The target was the FeS cluster biogenesis domain-containing protein from Paenibacillaceae.

Target sequence: MKITLDATAKKLIDHKLASQAGLLRLVYDTENCGCGMSGVPVLNIVSEPGPYDIPMDNEAYPFWIDKMQAVFFEEELSLKGEEPTGTFRLDGLSQFYKSNIPLVDRR

Starting minibinder sequence: MTVEEFLEKVYKKANRNLRKRIERLYEIGGEYIEELKELSDEELEVYRRFERGELTPLQAFENFLIIFQRRVAELRQ

Predicted structure:
Amino acid sequence: MKITLDATAKKLIDHKLASQAGLLRLVYDTENCGCGMSGVPVLNIVSEPGPYDIPMDNEAYPFWIDKMQAVFFEEELSLKGEEPTGTFRLDGLSQFYKSNIPLVDRR
Amino acid sequence: MTVEEFLEKVYKKANRNLRKRIERLYEIGGEYIEELKELSDEELEVYRRFERGELTPLQAFENFLIIFQRRVAELRQ
């Protein structure tokens, strides 16, 4: 499973890490959907991977996802920074997933 | 009805992209398919809606997967 980051995304992530140790984690949050039909992608900074996480291949950061949540996504993803808002856009090869994704520090 | 029987019915009507996602579920979640072999009541209702033509193959799979992931989370506890 692979995630590609643009220059803006790397800039925003570096700013949020603030030169401190941290891992990136992609989460598919199903807890806030009352209908049970969809979830919301969320980005976290964490101190360690979850017990069932698998790595996401990329050139810049330690990036993780729960292996069962990975099934909700395509195998190749693109993460782009949205600089005015400090948020992110997530796409796959054939699908748009979400914009205005926050990066939340959970260290 | 089993999870595999449900997935086979969806697979037969799925496009190539959805078939790849179903195959990936077997690859990385096959242990859970074997352990949680029978559809829950909620998943069985997804199947009934799919058979009635109320859900597309993609909708059926995604609705099932949300429920199934919750069952996996309970098993991990």

None of these binders was made or assayed, and every structure and outcome described is a computed prediction.

The first mutant carried p.Ile28Phe in helix 2 of the binder, where isoleucine had rested against target Val71. It scored above the starting design and became the parent, the design on which further substitutions were made. Phe28 lay against target Ile54, Lys67 and Ala70, and binder Gln69 gained a contact with target Met68. The larger ring probably reached nonpolar surface, including the carbon stem of the lysine, that isoleucine had left uncovered.

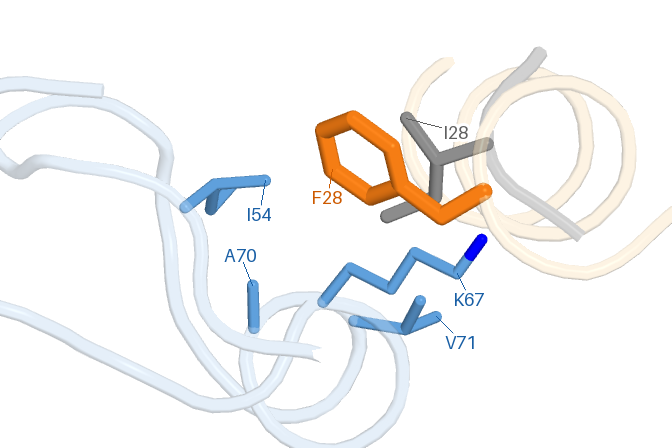
The binder's p.Ile28Phe substitution, with the old side chain in gray, the new one in orange, and target Ile54, Lys67, Ala70 and Val71 in blue. The close-ups each come from a single predicted structure, whose polar contacts are dashed; a bond that most other predictions lack is treated as absent in the text.

In helix 5, p.Asn63Gln lengthened a binder side chain that touched target Met37. The ranking was essentially unchanged, and the parent was kept. Gln63 only grazed the methionine, which suggested that little depended on this particular contact.

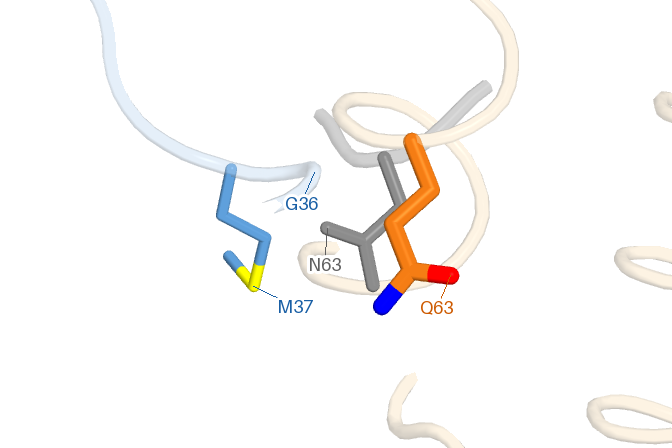
The p.Asn63Gln site beside target Gly36 and Met37.

The mutant p.Asn17Ile/p.Arg76Lys altered helices 2 and 5. Binder Asn17 had brushed target Ser94, while Arg76 had leaned on target Tyr52 and formed a salt bridge with target Asp66. The predicted effect was strongly negative. Ile17 pressed against target Glu74, and Lys76 kept the tyrosine contact without the salt bridge. Binder Phe28 also lost target Ala70, and binder Glu31 lost its salt bridge to target Lys67. A greasy side chain beside a carboxylate may have been costly, but the share of each substitution could not be separated.

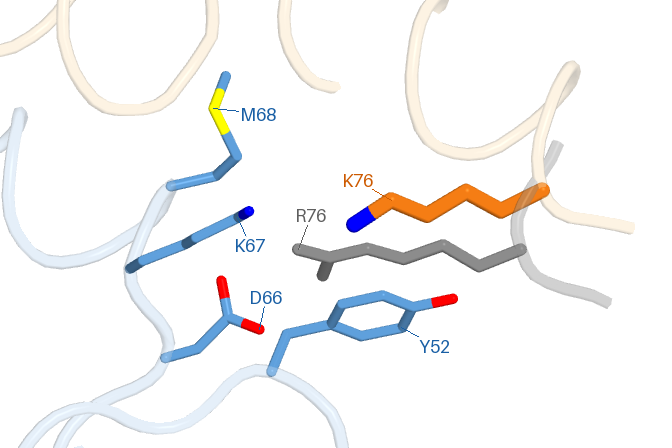
A view of p.Arg76Lys with target Tyr52, Asp66, Lys67 and Met68.

Neither binder residue replaced in p.Gly30Pro/p.Glu62Asn, in helices 3 and 5 respectively, had made lasting contact with the target. This mutant ranked better and became the parent. Pro30 stayed clear of the target and Asn62 only skimmed target Phe72, although binder Phe28 gained a backbone hydrogen bond with target Lys67. The new side chains' own contacts explained little. Proline restricts the backbone far more than glycine does and might have steadied the region around position 28, but removing the charge at position 62 could also have mattered.

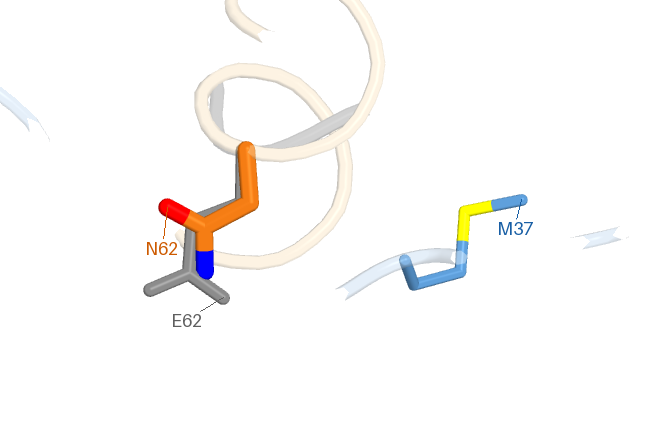
The p.Glu62Asn substitution, shown with target Met37.

Next came p.Arg24Met/p.Phe68Trp. Binder Arg24, in helix 2, had hydrogen-bonded to the backbone of target Ala70 and Phe73, and Phe68, in helix 5, had covered target Met68. The mutant scored about level with the parent and was not adopted. Met24 traded the hydrogen bonds for packing against target Ala70, and Trp68 stayed on target Met68, which gained binder Arg76 as a neighbor and lost binder Val72. Both positions seemed tolerant, though opposing effects could have cancelled.

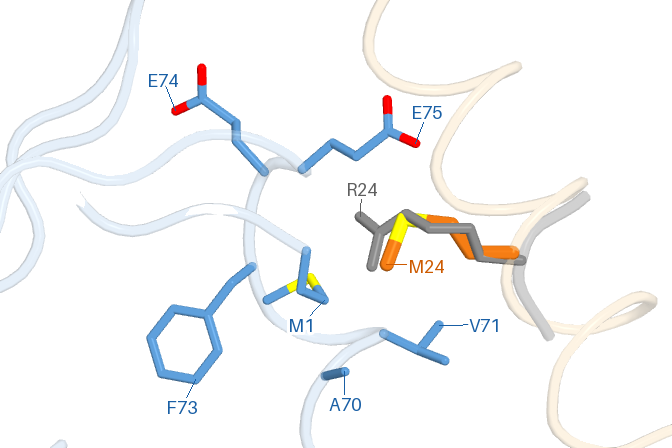
The p.Arg24Met site among target Ala70, Val71, Phe73 and Glu75.

In p.Arg21Val/p.Glu31Tyr, the binder's helix 2 arginine had hydrogen-bonded to the backbone of target Val71 and lain against target Phe72, while its helix 3 glutamate had paired with target Lys67. The result ranked far worse than the parent. No reliable placement on the target emerged, so there were no new contacts to read. Valine has neither arginine's reach nor its side-chain hydrogen-bond donors, a plausible cause, but the tyrosine could have contributed too.

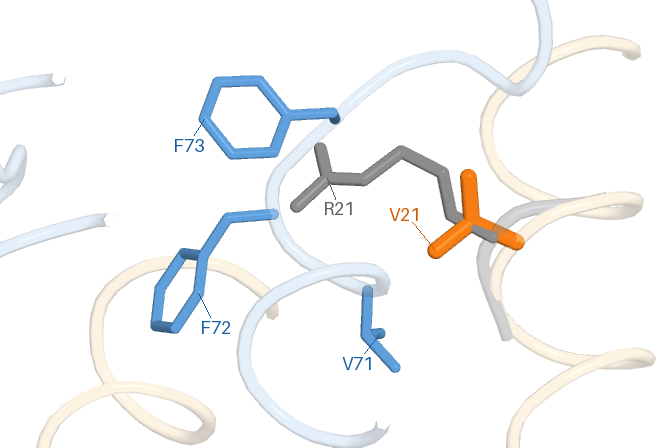
The p.Arg21Val substitution laid onto the parent's pose, with target Val71, Phe72 and Phe73.

The mutant p.Arg21His/p.Phe28Trp replaced the same arginine, next to target Val71 and Phe72, along with the ring that covered target Ile54, Lys67 and Ala70. It scored below the parent. His21 preserved the hydrogen bond to target Val71 but packed against Phe73 in place of Phe72. Trp28 exchanged target Ala70 for Val71, and binder Arg24 lost its hydrogen bond to that alanine. Either new ring may have fitted this stretch of the target less closely.

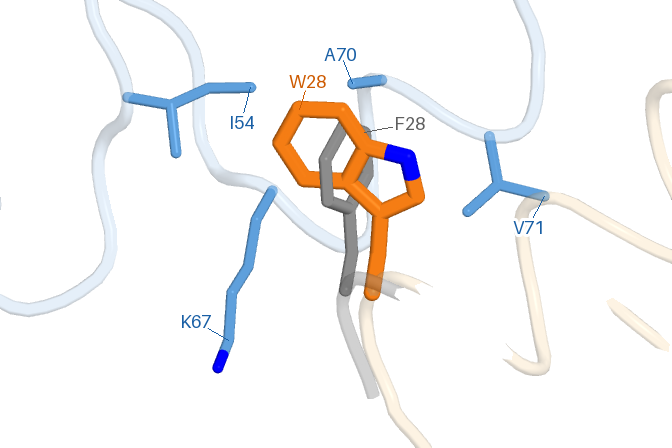
A close view of p.Phe28Trp with target Ile54, Lys67, Ala70 and Val71.

Three binder residues changed in p.Arg24Leu/p.Phe28Pro/p.Asn63Glu. Arg24 had bonded to the target backbone at Ala70 and Phe73, Phe28 had occupied the patch around target Lys67, and Asn63 had touched target Met37. The predicted effect was large and negative. The binder shifted: Leu24 met target Ala70 and Val71, Pro28 scarcely reached the lysine, and Glu63 had no stable partner. Binder Glu27 gained a backbone hydrogen bond with target Lys67, but Glu31 lost its salt bridge and Gln69 its hydrogen bond to the backbone of target Met68. Proline was a reasonable suspect, since it removed the aromatic ring and cannot donate a helical hydrogen bond, but it was not tested alone.

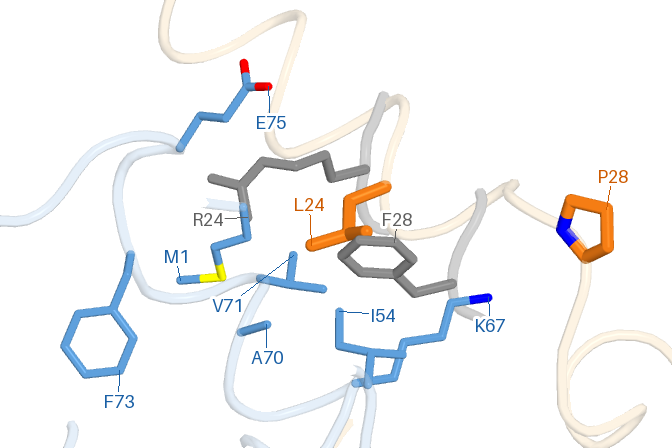
The p.Arg24Leu/p.Phe28Pro substitutions near target Ile54, Lys67, Ala70, Val71 and Phe73.

On its own, p.Arg21Tyr changed the binder residue that engaged the target's Val71 backbone and Phe72. The mutant ranked worse than the parent. Tyr21 settled against target Phe73 and Glu74 without the hydrogen bond, while binder Phe28 picked up target Val71. Here the loss belonged to position 21, probably because a flexible arginine can bring its donors to backbone carbonyls that a rigid phenol misses.

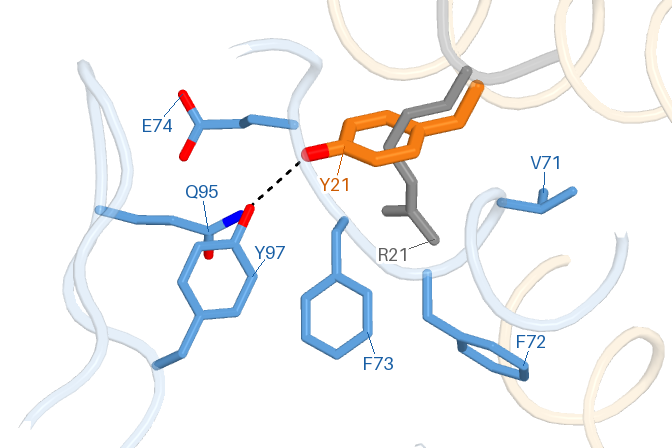
The p.Arg21Tyr site with target Val71, Phe72, Phe73 and Glu74.

The binder leucines replaced in p.Leu25Arg/p.Leu65Tyr had converged on target Val71, with Leu25 also touching target Met68 from helix 2 and Leu65 touching target Phe72 from helix 5. This mutant scored far below the parent, and no trustworthy pose was obtained. Burying a charge in a nonpolar patch is expensive, and a tyrosine may crowd a space that fits leucine, so either change could have disrupted the interface.

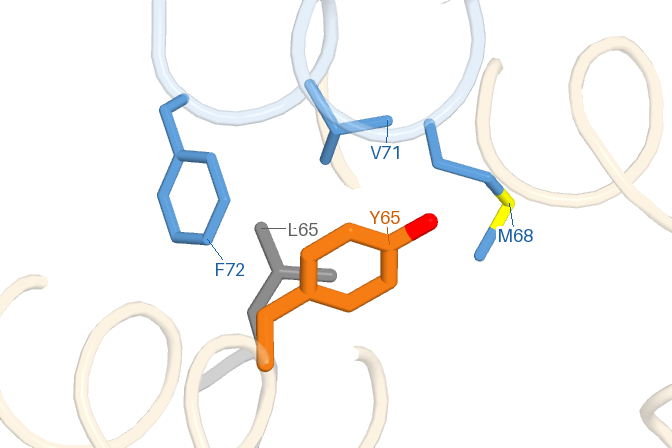
The p.Leu65Tyr substitution alongside target Met68, Val71 and Phe72.

With p.Phe28Ile/p.Tyr32Phe, the binder's ring on target Ile54, Lys67 and Ala70 reverted to isoleucine, and its helix 3 tyrosine on target Met68 lost a hydroxyl. The ranking was much worse than the parent's. Ile28 held on to target Lys67 alone, and Phe32 touched target Lys67 and Met68. Binder Arg21 slipped off target Phe72 and binder Gln69 off target Met68, and a new salt bridge from binder Arg24 to target Glu75 did not compensate. This agreed with the earlier preference for phenylalanine at position 28, although the change at 32 may have added to the loss.

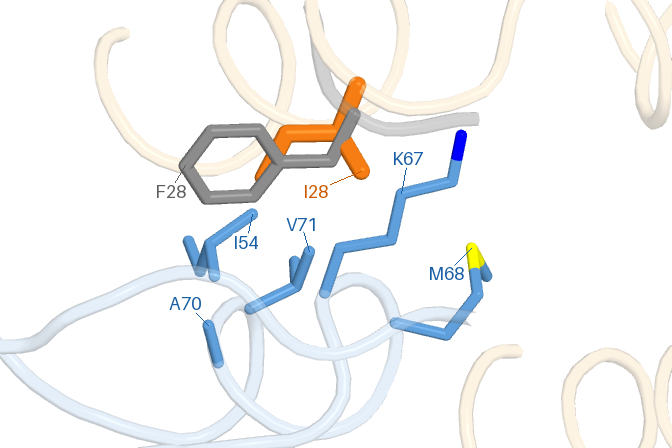
A view of p.Phe28Ile with target Ile54, Lys67, Met68, Ala70 and Val71.

All of p.Asn63Gln/p.Phe64Trp/p.Gln69Asn fell in the binder's helix 5. Asn63 had touched target Met37, Phe64 had made no persistent target contact, and Gln69 had packed against target Met68 and Phe72 while hydrogen-bonding to that methionine's backbone. The predicted effect was positive, making this the new parent. Gln63 lay on target Met37, Trp64 remained off the interface, and Asn69 kept its hold on target Met68 but left Phe72. These contacts did not account for the gain. Since p.Asn63Gln alone had been neutral earlier, the shorter amide at 69 or altered packing within the binder at 64 seemed likelier sources.

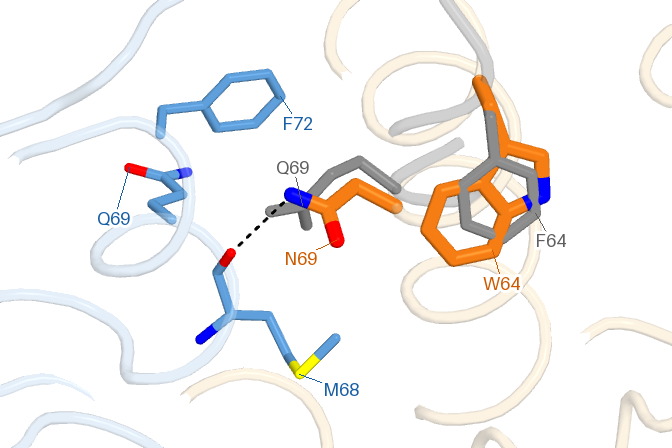
The p.Phe64Trp/p.Gln69Asn substitutions with the target's Met68, Gln69 and Phe72.

The mutant p.Arg21Phe/p.Phe28Tyr/p.Tyr32Glu changed the binder's arginine at target Val71 and Phe72, its phenylalanine at target Ile54, Lys67 and Ala70, and its tyrosine at target Met68. It ranked far worse and could not be placed on the target with confidence. Lost hydrogen bonding at 21, an added hydroxyl at 28 and a charge beside the methionine were all possible causes.

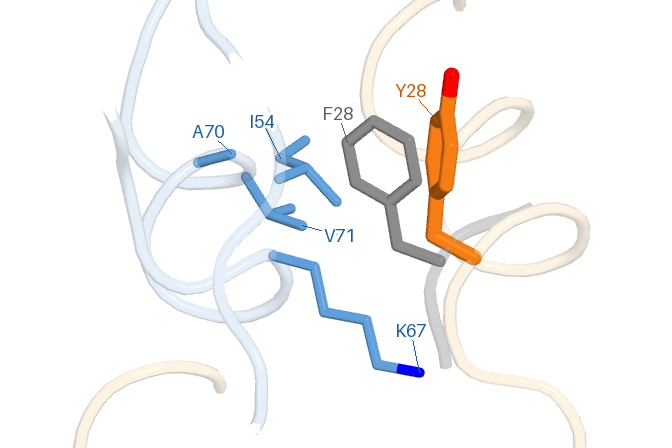
The p.Phe28Tyr substitution superimposed on the parent's pose, with target Ile54, Lys67, Ala70 and Val71.

Near the binder's C terminus, p.Arg76Gln removed the charge from a residue that paired with target Asp66 and rested on target Tyr52. The predicted effect was negligible, so the parent stood. Gln76 kept the tyrosine contact without the salt bridge, and binder Ile67 lost touch with target Met37. The ion pair was apparently worth little, as is common where water competes for both charges.

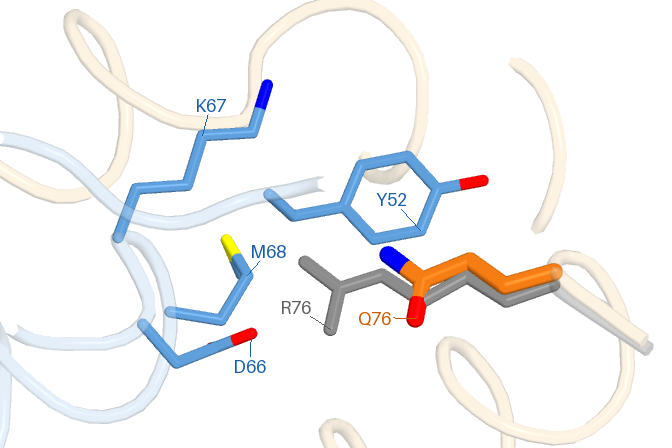
The p.Arg76Gln site beside target Tyr52, Asp66, Lys67 and Met68.

The substitution p.Phe61Leu shrank a helix 5 side chain that had reached target Val71. The mutant ranked alongside the parent and was set aside. Leu61 made no consistent target contact, suggesting that the ring had been peripheral while binder Leu25 and Leu65 covered the same valine.

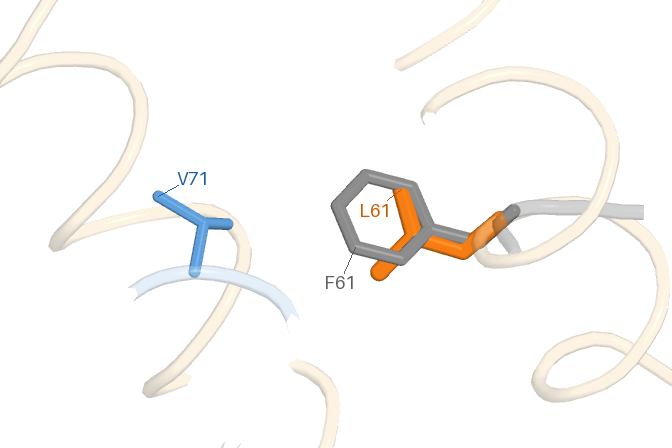
A close view of p.Phe61Leu and target Val71.

In p.Glu31Gln/p.Phe61Tyr, that ring on target Val71 changed together with the binder's salt-bridge partner for target Lys67. The mutant scored about the same as the parent, which was retained. Gln31 hardly met the lysine, and binder Phe28 lost its backbone hydrogen bond there. Tyr61 now bonded to the backbone of target Val71. Binder Arg21 gave up its former contacts, hydrogen-bonding instead to the target's Phe72 backbone and Gln95 and packing against its Phe73. The polar gains and losses may have roughly balanced.

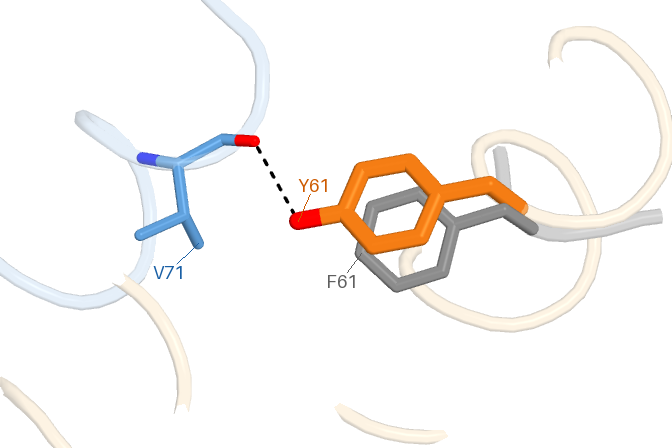
The p.Phe61Tyr substitution next to target Val71.

Most of a helix 2 side chain was removed by p.Arg24Ala, where arginine had bonded to the backbone of target Ala70 and Phe73 and lain against target Glu75. The ranking hardly moved, and the parent stayed. Ala24 made only glancing contact with target Val71. As the methionine mutant had suggested, this well-connected arginine seemed dispensable, perhaps because its hydrogen bonds only repaid the cost of immobilizing it and stripping away its water.

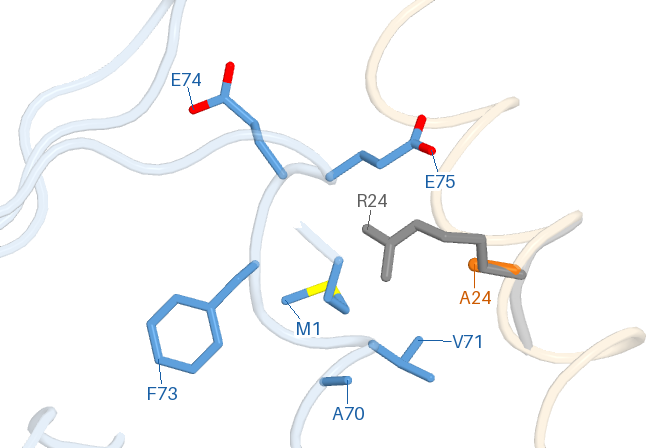
The p.Arg24Ala site with target Ala70, Val71, Phe73 and Glu75.

The helix 5 mutant p.Gln63Met/p.Leu65Val replaced a glutamine on target Met37 and a leucine spanning target Val71 and Phe72. It scored far below the parent. Met63 found no steady partner, and Val65 reached only target Phe72. Binder Asn69 gained that phenylalanine as binder Arg21 lost it, and binder Ile67 left target Met37. Valine is shorter than leucine and less suited to a helix, so a gap over target Val71 was a likely contributor, though neither substitution was isolated.

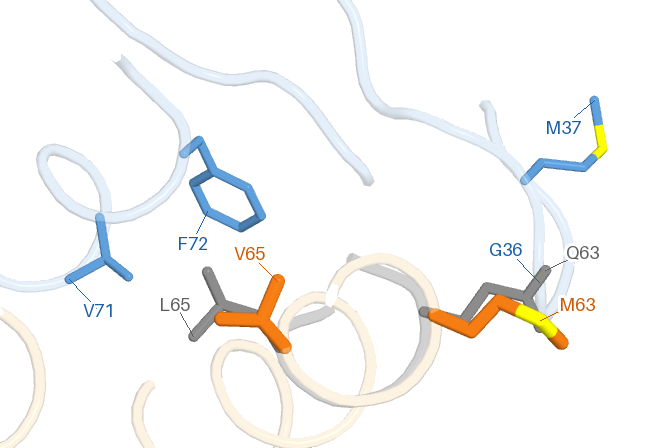
The p.Gln63Met/p.Leu65Val substitutions with target Gly36, Met37, Val71 and Phe72.

The best design overall carried p.Ile28Phe/p.Gly30Pro/p.Glu62Asn/p.Asn63Gln/p.Phe64Trp/p.Gln69Asn. It ranked far better than the starting design, and its interface was predicted with confidence.

Final sequence: MTVEEFLEKVYKKANRNLRKRIERLYEFGPEYIEELKELSDEELEVYRRFERGELTPLQAFNQWLIIFNRRVAELRQ

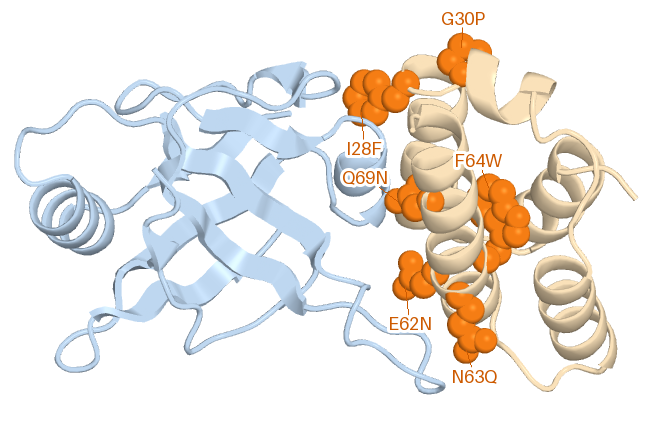
The whole final complex, with the target in pale blue, the binder in pale orange, and side chains that differ from the start as orange spheres.

Taken together, the predictions favored a binder that wrapped the target's helical Met68 to Phe72 segment in well-fitted nonpolar side chains. The clearest preferences were phenylalanine at binder position 28, reaching target Ile54, Lys67 and Ala70, and arginine at 21, donating hydrogen bonds to the target backbone around Val71. Leucines at 25 and 65 and tyrosine at 32 also appeared worth keeping, although that evidence came from combined substitutions. Pro30 with Asn62, and Gln63 with Trp64 and Asn69, were favored as groups. Binder Ile66 lay against target Thr30, Met37, Ser38 and Phe72 but was never varied.

Binder positions 24, 61 and 76 each gave up contacts at little predicted cost, so a modelled hydrogen bond or salt bridge did not by itself mark a residue as important. The predictions disfavored mutants that replaced Arg21 or Phe28, brought a charge to positions 25 or 32 beside target Met68, or put a shorter or bulkier side chain in place of Leu65.